# Designing a minibinder for a Brochothrix acetyltransferase

The target is a putative polyamine-degrading acetyltransferase from Brochothrix.

Target sequence: MHFIQVTTKEQLQEAFKIRFTVFVDEQGVDAAHELDDFDSLGSTAIHLIFVDNEKTIGAARLRFIDDCAKMERICVLAEYRKGGVGRLIMTGLENIARDKQMTFAKLHGQTQAEGFYNKLGYEKSSDIFFEEGIPHIEMKKTL

Starting binder: MSVEEKLDQLERDVAEFIRSKPHLAEQVAGFVDYRARRLFGEDISVEIVKMDEKVLVVRIELPDGRVYELEFDWSALSSPDGVVRARRRRQ

The predicted pose of the binder on its target:
């Protein structure tokens, strides 16, 4: 299993496929809202896919704002969630952020995932807020 | 639903997605792949044949070997009420 930094349109389409499957189909996010201005090869965002045996099973997006890496759109296909894949993705994202000399990482985590991020060293840094009708908290880690 | 009815629905859904906000062609392609799989199942193949700023051509191959080419052209779209042209051809 490994991740690939997206550099081609085909790889970007794989990331979109995973995100539509998880966020739109499974979680009910409005399809018109799932993609935004950072979802293009021309954007400043770094897109990633996570691949197992030539199958794309996960995706994520990184943005850099000052000295902070904002981790977004972190998702894994349901059948692959029980093997520690989420931790591997987060470790990979953090390594990219460190290579880019970022001081902090932050994310908007769904509230049911707070414990998972706590175990990875993230701490709650906001009250609960809603995105796409789902409760979230901001979580932050010093890299 | 027949294959033709599913293709009609796909074209309508893609046009609505295009009109919902200023999406890029590569984002429209992602939605086409997603929506086609919901209508026809996961065992289809969706290939980008052509992608320009406001024109997208995809090829859809069904499990039974039927192949369709769908063209979406929104170069005349200037507002959410604007024109999205959809055309299909069986290969």
């Amino acid at each position: 299993m490994h991740f690939i930094q997206v550099t081609t349109k085909e790889q970007l389409q794989e990331a979109f496929k995973i995100r539509f499957t998880v966020f739109v189909d499974e979680q009910g996010v409005d399809a018109a809202h799932e993609l935004d201005d950072f979802d293009s090869l021309g954007s400043t965002a770094i897109h990633l896919i996570f691949v197992d045996n030539e199958k794309t099973i996960g995706a994520a997006r990184l943005r850099f704002i000052d000295d902070c890496a904002k981790m977004e759109r972190i998702c894994v296909l349901a059948e692959y969630r029980k093997g520690g894949v989420g931790r591997l993705i987060m470790t990979g994202l953090e390594n990219i952020a460190r290579d880019k000399q970022m001081t902090f990482a932050k994310l908007h985590g769904q509230t049911q995932a707070e414990g998972f991020y706590n175990k990875l060293g993230y701490e709650k840094s906001s009250d609960i807020f809603f995105e796409e009708g789902i409760p979230h908290i901001e979580m932050k880690k010093t890299l | 639903m027949s294959v033709e009815e599913k293709l009609d629905q796909l074209e309508r859904d893609v046009a609505e997605f295009i009109r919902s906000k200023p999406h890029l062609a590569e984002q429209v392609a992602g939605f086409v792949d997603y929506r086609a799989r919901r209508l026809f199942g996961e065992d289809i193949s969706v290939e980008i044949v052509k992608m320009d700023e406001k024109v997208l051509v995809v090829r859809i191959e069904l499990p039974d070997g039927r192949v369709y080419e769908l063209e979406f052209d929104w170069s005349a779209l200037s507002s959410p009420d604007g024109v999205v042209r959809a055309r299909r051809r069986r290969q």

All structures and binding changes here are computed by modelling each variant with the target, and none is measured.

## Helix 2 and the loop leading into it

Q: What does V14T/R37H/M51Q do to the starting binder? Its Val14 makes no lasting target contact, Arg37 in helix 2 sits near the target's Lys17, and Met51 in strand 1 rests against the target's Lys9.

A: Predicted affinity rises, and this variant becomes the parent for further edits. His37 lies against Lys17, Gln51 only grazes Lys9, and Thr14 stays out of contact. The binder's Asp33 gains a hydrogen bond to the target's Gln13, replacing backbone bonds from binder Glu26 and Gly30. Relief of repulsion between Arg37 and Lys17 is a plausible cause, though no edit is tested alone.

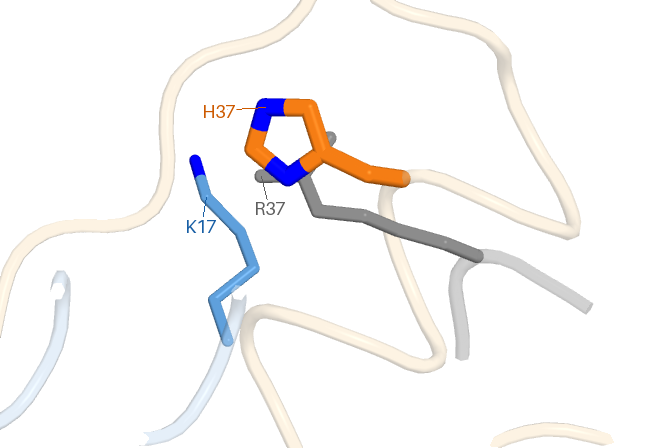
R37H beside the target's Lys17, with the old side chain gray, the new one orange and target residues blue. Throughout, dashed lines are the polar contacts of just the one model drawn; the discussion ignores those that don't recur across predictions.

Q: The binder's loop residue His23 brushes the target's Ala32. How does H23R fare?

A: The edit is computed to be favorable and is carried forward. Arg23 hydrogen-bonds to the backbone of Ala32, which the binder's Lys21 gives up. Arginine's long, flexible side chain probably reaches this backbone more easily than histidine can.

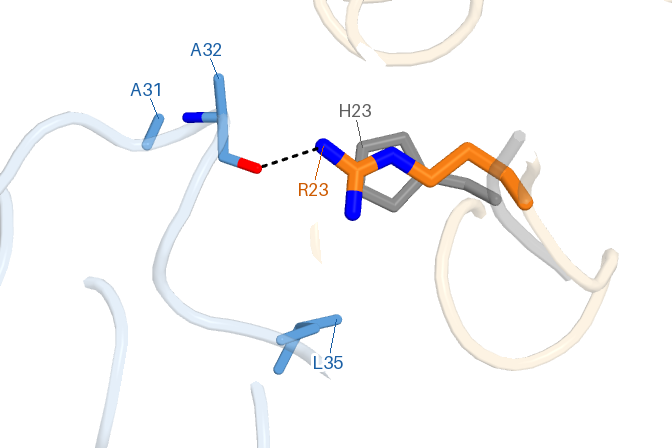
H23R with the target's Ala31, Ala32 and Leu35.

Q: The parent's Leu24 lightly touches the target's Asp39 and Ser40, Ala29 grazes target Gln13, and Arg38 forms a salt bridge with target Asp25. What follows from L24N/A29G/R38N?

A: Predicted affinity falls, so the parent stays. Asn24 bonds to the backbone of Asp39, but Asn38 scarcely reaches Asp25. The binder's Arg23 gains a salt bridge to target Asp37, while it and Lys21 lose their bonds to the target's backbone. These losses may outweigh the gains, and glycine may also loosen helix 2.

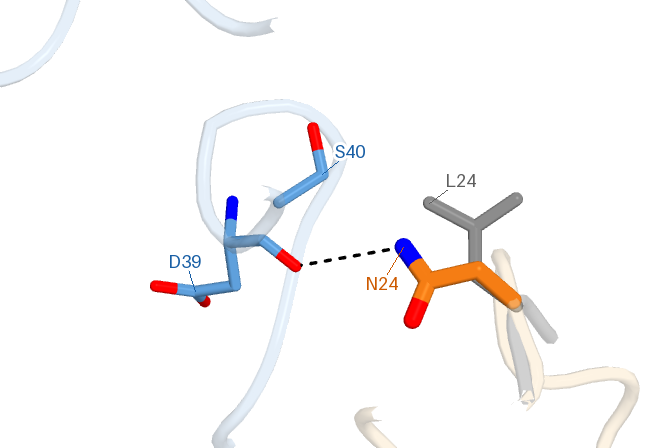
L24N with the target's Asp39 and Ser40.

Q: What about E26M/Y34F? In helix 2, Glu26 contacts the target's Leu12 and Ser40 and hydrogen-bonds to its Leu41 backbone. Tyr34 lies across target Lys17, Phe20, Thr21 and Asp25, hydrogen-bonding to the last.

A: The pair is predicted to destabilize the complex greatly and is dropped. Met26 touches Lys9, Leu12 and Leu41 on the target without the backbone bond, and Phe34 loses both Lys17 and the bond to Asp25. Greasy contacts seem a poor substitute for polar ones here, but either edit could be responsible.

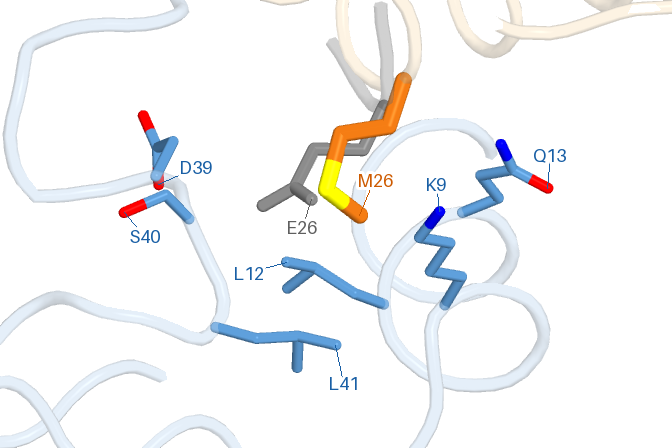
E26M among the target's Lys9, Leu12, Gln13, Asp39, Ser40 and Leu41.

Q: The binder's Gln27 leans on the target's Leu35 and hydrogen-bonds to the backbones of Asp36 and Asp39 in the same loop. What happens with Q27L?

A: Predicted affinity falls steeply, and Gln27 is kept. Leucine touches the same residues, but its side chain cannot form hydrogen bonds. This lone edit suggests that the target's loop needs a polar partner for its backbone.

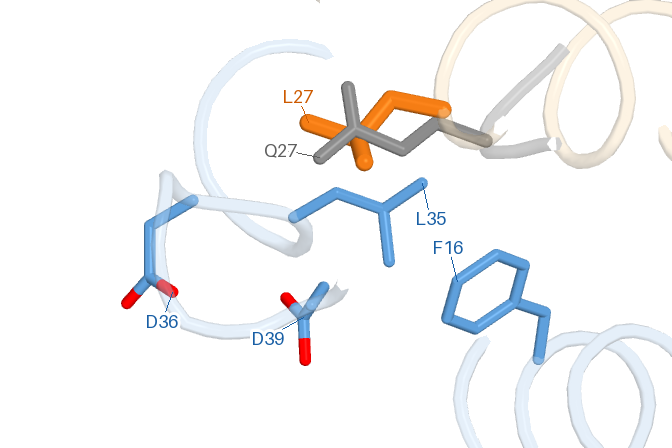
Q27L with the target's Phe16, Leu35, Asp36 and Asp39.

Q: The parent's Lys21 bonds to the target's Leu35 backbone, Glu26 bonds to its Leu41 backbone, and Ile48 in strand 1 contacts its Lys9 and Gln13. How does K21V/E26K/I48L compare?

A: It is computed to be highly unfavorable and is discarded. The model cannot place this binder reliably, so its contacts are unknown. Valine has no side-chain donor, and lysine cannot accept a hydrogen bond as glutamate can, so both backbone bonds may be lost.

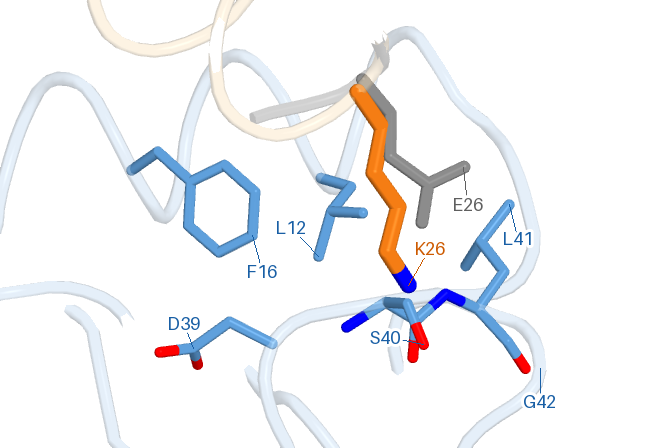
E26K, laid onto the earlier design's pose, with the target's Leu12, Phe16, Asp39, Ser40, Leu41 and Gly42.

Q: Phe31 in the binder's helix 2 sits against the target's Phe20. What is the effect of F31V?

A: Predicted affinity drops sharply, and the parent stands. No dependable bound arrangement emerges. Valine is probably too short to replace the ring against Phe20, and its branched shape suits helices less well.

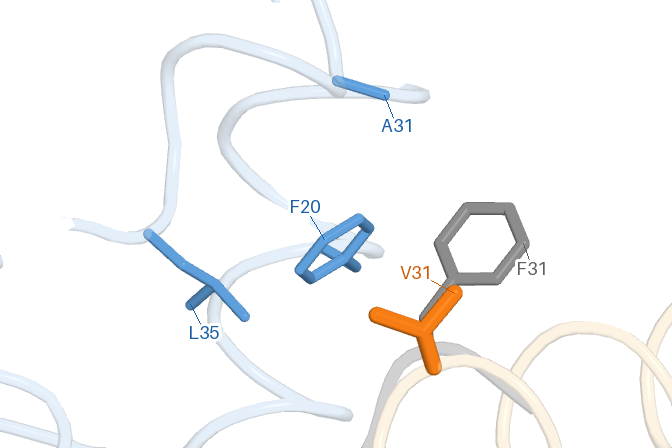
F31V with the target's Phe20, Ala31 and Leu35.

## Strand 1 and the neighboring helix

Q: The backbone of the binder's Val46 hydrogen-bonds to the target's Gln13. What does V46S do?

A: The edit is predicted to destabilize the complex and is not kept. Ser46 has no persistent target contact, and the binder's Asp33 also loses its bond to Gln13. Serine has the same backbone atoms, so the effect is presumably indirect: valine favors strands and may hold this one in position.

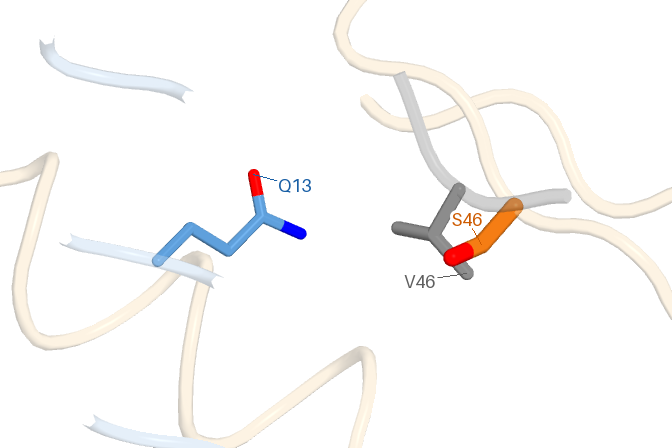
V46S beside the target's Gln13.

Q: The parent's Ala29 and Gln51 only skim the target's Gln13 and Lys9, respectively. Where does A29M/Q51Y lead?

A: Predicted affinity falls a long way, and both edits are dropped. Met29 presses against Gln13, while Tyr51 makes no lasting contact. The binder's Lys21 and Arg23 lose their bonds to the target's backbone, suggesting that the added bulk shifts the binder.

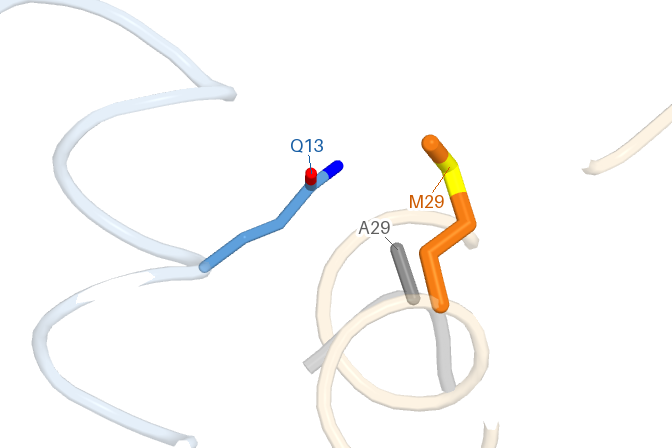
A29M beside the target's Gln13.

## Along the face of helix 2

Q: The binder's Tyr34 and Arg38 both engage the target's Asp25, through a hydrogen bond and a salt bridge. What comes of Y34F/R38P?

A: The pair is computed to be very unfavorable, leaving the parent unchanged. The binder's position becomes uncertain. Neither new side chain can bond to Asp25, and proline may also distort the helix.

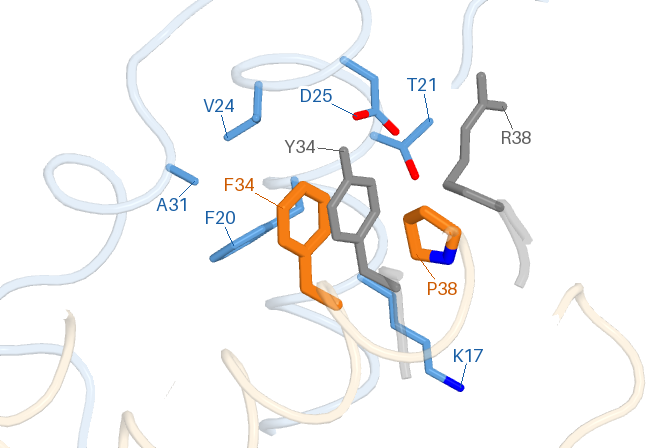
Y34F/R38P with the target's Lys17, Phe20, Thr21, Val24, Asp25 and Ala31.

Q: How about E26N/R38E, at the binder residues that hold the target's Leu41 backbone and Asp25?

A: There is a large fall in predicted affinity, and the variant is set aside. Modelling gives no trustworthy placement. Glu38 would likely repel Asp25, and Asn26 may be too short to reach Leu41.

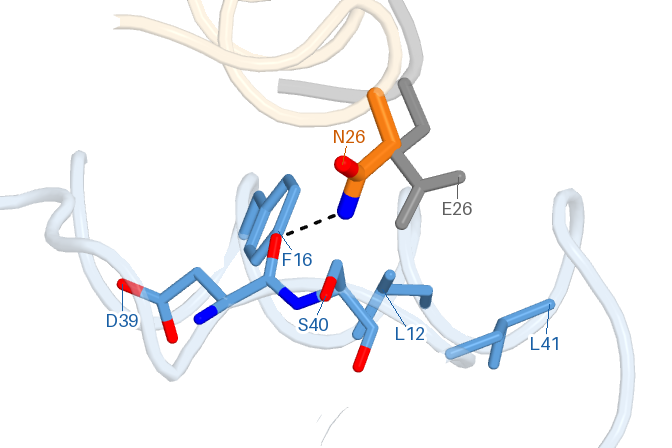
E26N with the target's Leu12, Phe16, Asp39, Ser40 and Leu41.

Q: The parent's Ala29 grazes the target's Gln13, and Phe31 meets its Phe20. How does A29S/F31W fare?

A: It is predicted to stabilize the complex and becomes the new parent. Ser29 still only brushes Gln13, while Trp31 covers both Phe20 and target Ala31, taking over the latter from the binder's Phe17. The larger ring is the likelier contributor, consistent with valine's result, although it is not tested alone. Binder Tyr34 loses its hydrogen bond to target Asp25, so that bond appears dispensable.

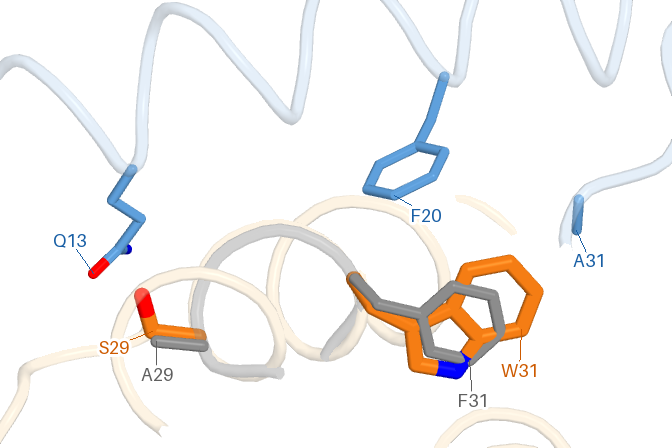
A29S/F31W with the target's Gln13, Phe20 and Ala31.

## Across the strand, loop and helix

Q: The binder's Ile48 rests against the target's Lys9 and Gln13. What does I48M change?

A: Predicted affinity falls, so isoleucine stays. Met48 keeps only Gln13. The binder also loses Val46's backbone bond to Gln13 and Gln51's contact with Lys9. Isoleucine's stiffer, branched side chain may seat the strand better.

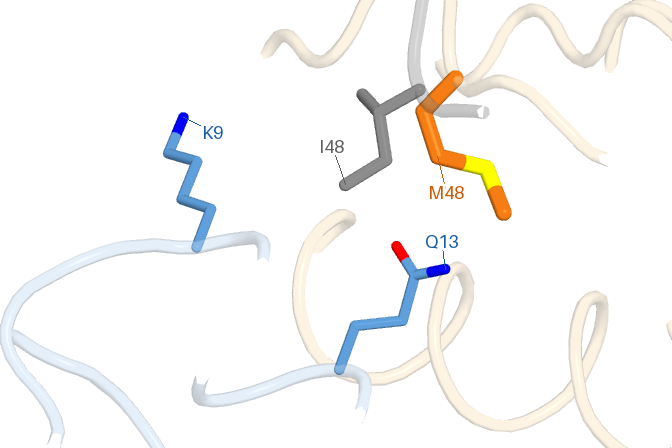
I48M with the target's Lys9 and Gln13.

Q: The parent's Leu24 skims the target's Ser40, and Gln27 bonds to the backbones of its Asp36 and Asp39. What results from L24E/Q27D?

A: The variant is computed to be strongly unfavorable and is dropped. No clear binding arrangement is found. Both edits put negative charge beside an aspartate-rich loop, and Asp27 lacks glutamine's hydrogen-bond donor.

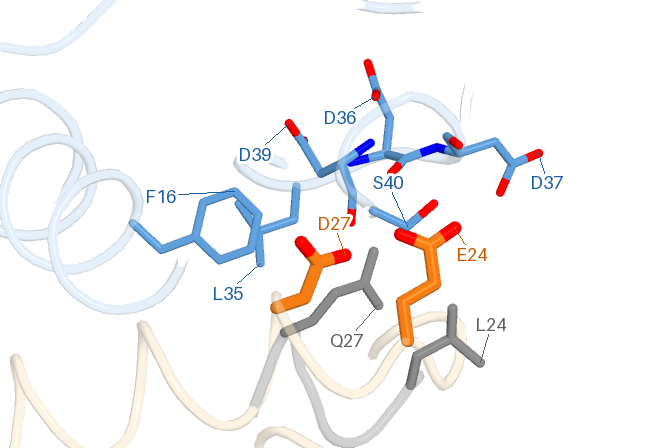
L24E/Q27D, laid onto the earlier design's pose, with the target's Phe16, Leu35, Asp36, Asp37, Asp39 and Ser40.

Q: What does E26D/R38E/Q51E do? The binder's Glu26 holds the target's Leu41 backbone, Arg38 pairs with its Asp25, and Gln51 now contacts its Lys9.

A: It is predicted to destabilize the complex severely, and the parent remains. The model cannot settle where it sits. Asp26 keeps the charge but shortens the reach, and Glu38 again faces a like charge. Any attraction between Glu51 and Lys9 apparently fails to compensate.

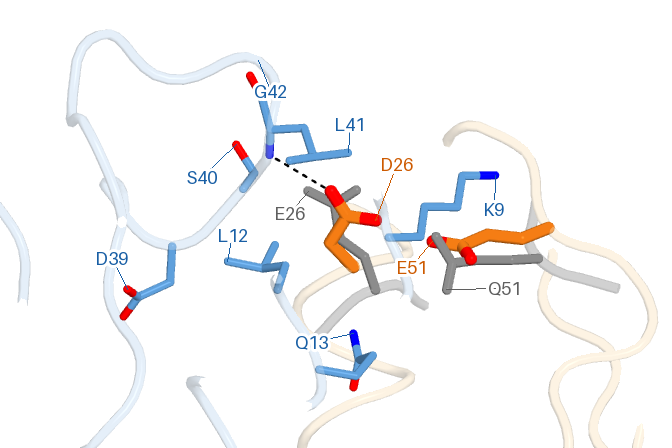
E26D and Q51E with the target's Lys9, Leu12, Gln13, Asp39, Ser40, Leu41 and Gly42.

Q: The binder's Tyr34 spans the target's Lys17, Phe20, Thr21 and Asp25. What is the effect of Y34M?

A: Predicted affinity plunges, and tyrosine is retained. This variant also lacks a reliable placement. Flexible methionine probably cannot cover the patch as a broad ring does. Both variants with Phe34 carried another edit, so the hydroxyl's own value remains unresolved.

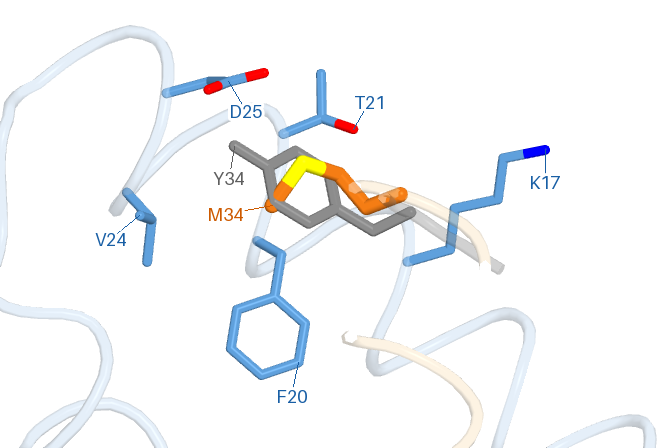
Y34M with the target's Lys17, Phe20, Thr21, Val24 and Asp25.

## What the predictions favor

The best design carries V14T/H23R/A29S/F31W/R37H/M51Q. Its interface is modelled with confidence, and its predicted affinity is far above the starting binder's.

Final binder: MSVEEKLDQLERDTAEFIRSKPRLAEQVSGWVDYRAHRLFGEDISVEIVKQDEKVLVVRIELPDGRVYELEFDWSALSSPDGVVRARRRRQ

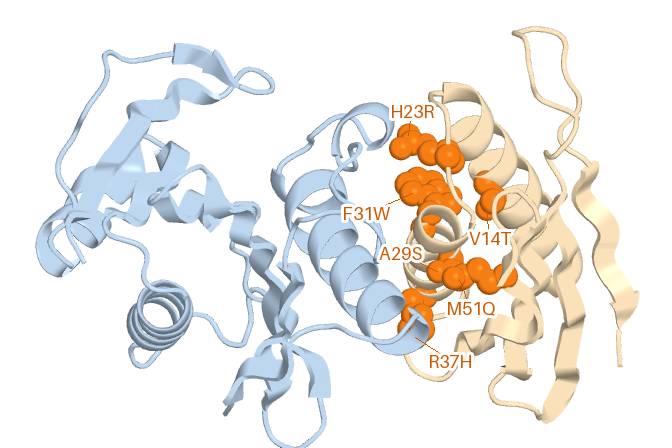
The final complex, with the target pale blue, the binder pale orange and side chains that differ from the start as orange spheres.

The predictions favor large aromatic side chains around the target's Phe20, here the binder's Trp31 and Tyr34. They also favor long polar side chains that reach the target's backbone: binder Arg23 to Ala32, Lys21 to Leu35, Gln27 to Asp36 and Asp39, and Glu26 to Leu41. Branched Val46 and Ile48 suit the strand facing the target's Lys9 and Gln13. Charges are best matched, with binder Arg38 opposite target Asp25 and binder Asp33 opposite target Lys17.

Single edits argue against losing the rings at binder positions 31 and 34, making position 27 hydrophobic, or giving up branching at 46 and 48. Combined edits suggest, less firmly, keeping glutamate at 26 and a small residue at 29, and avoiding positive charge near the target's Lys17 or negative charge near its Asp25 and acidic loop.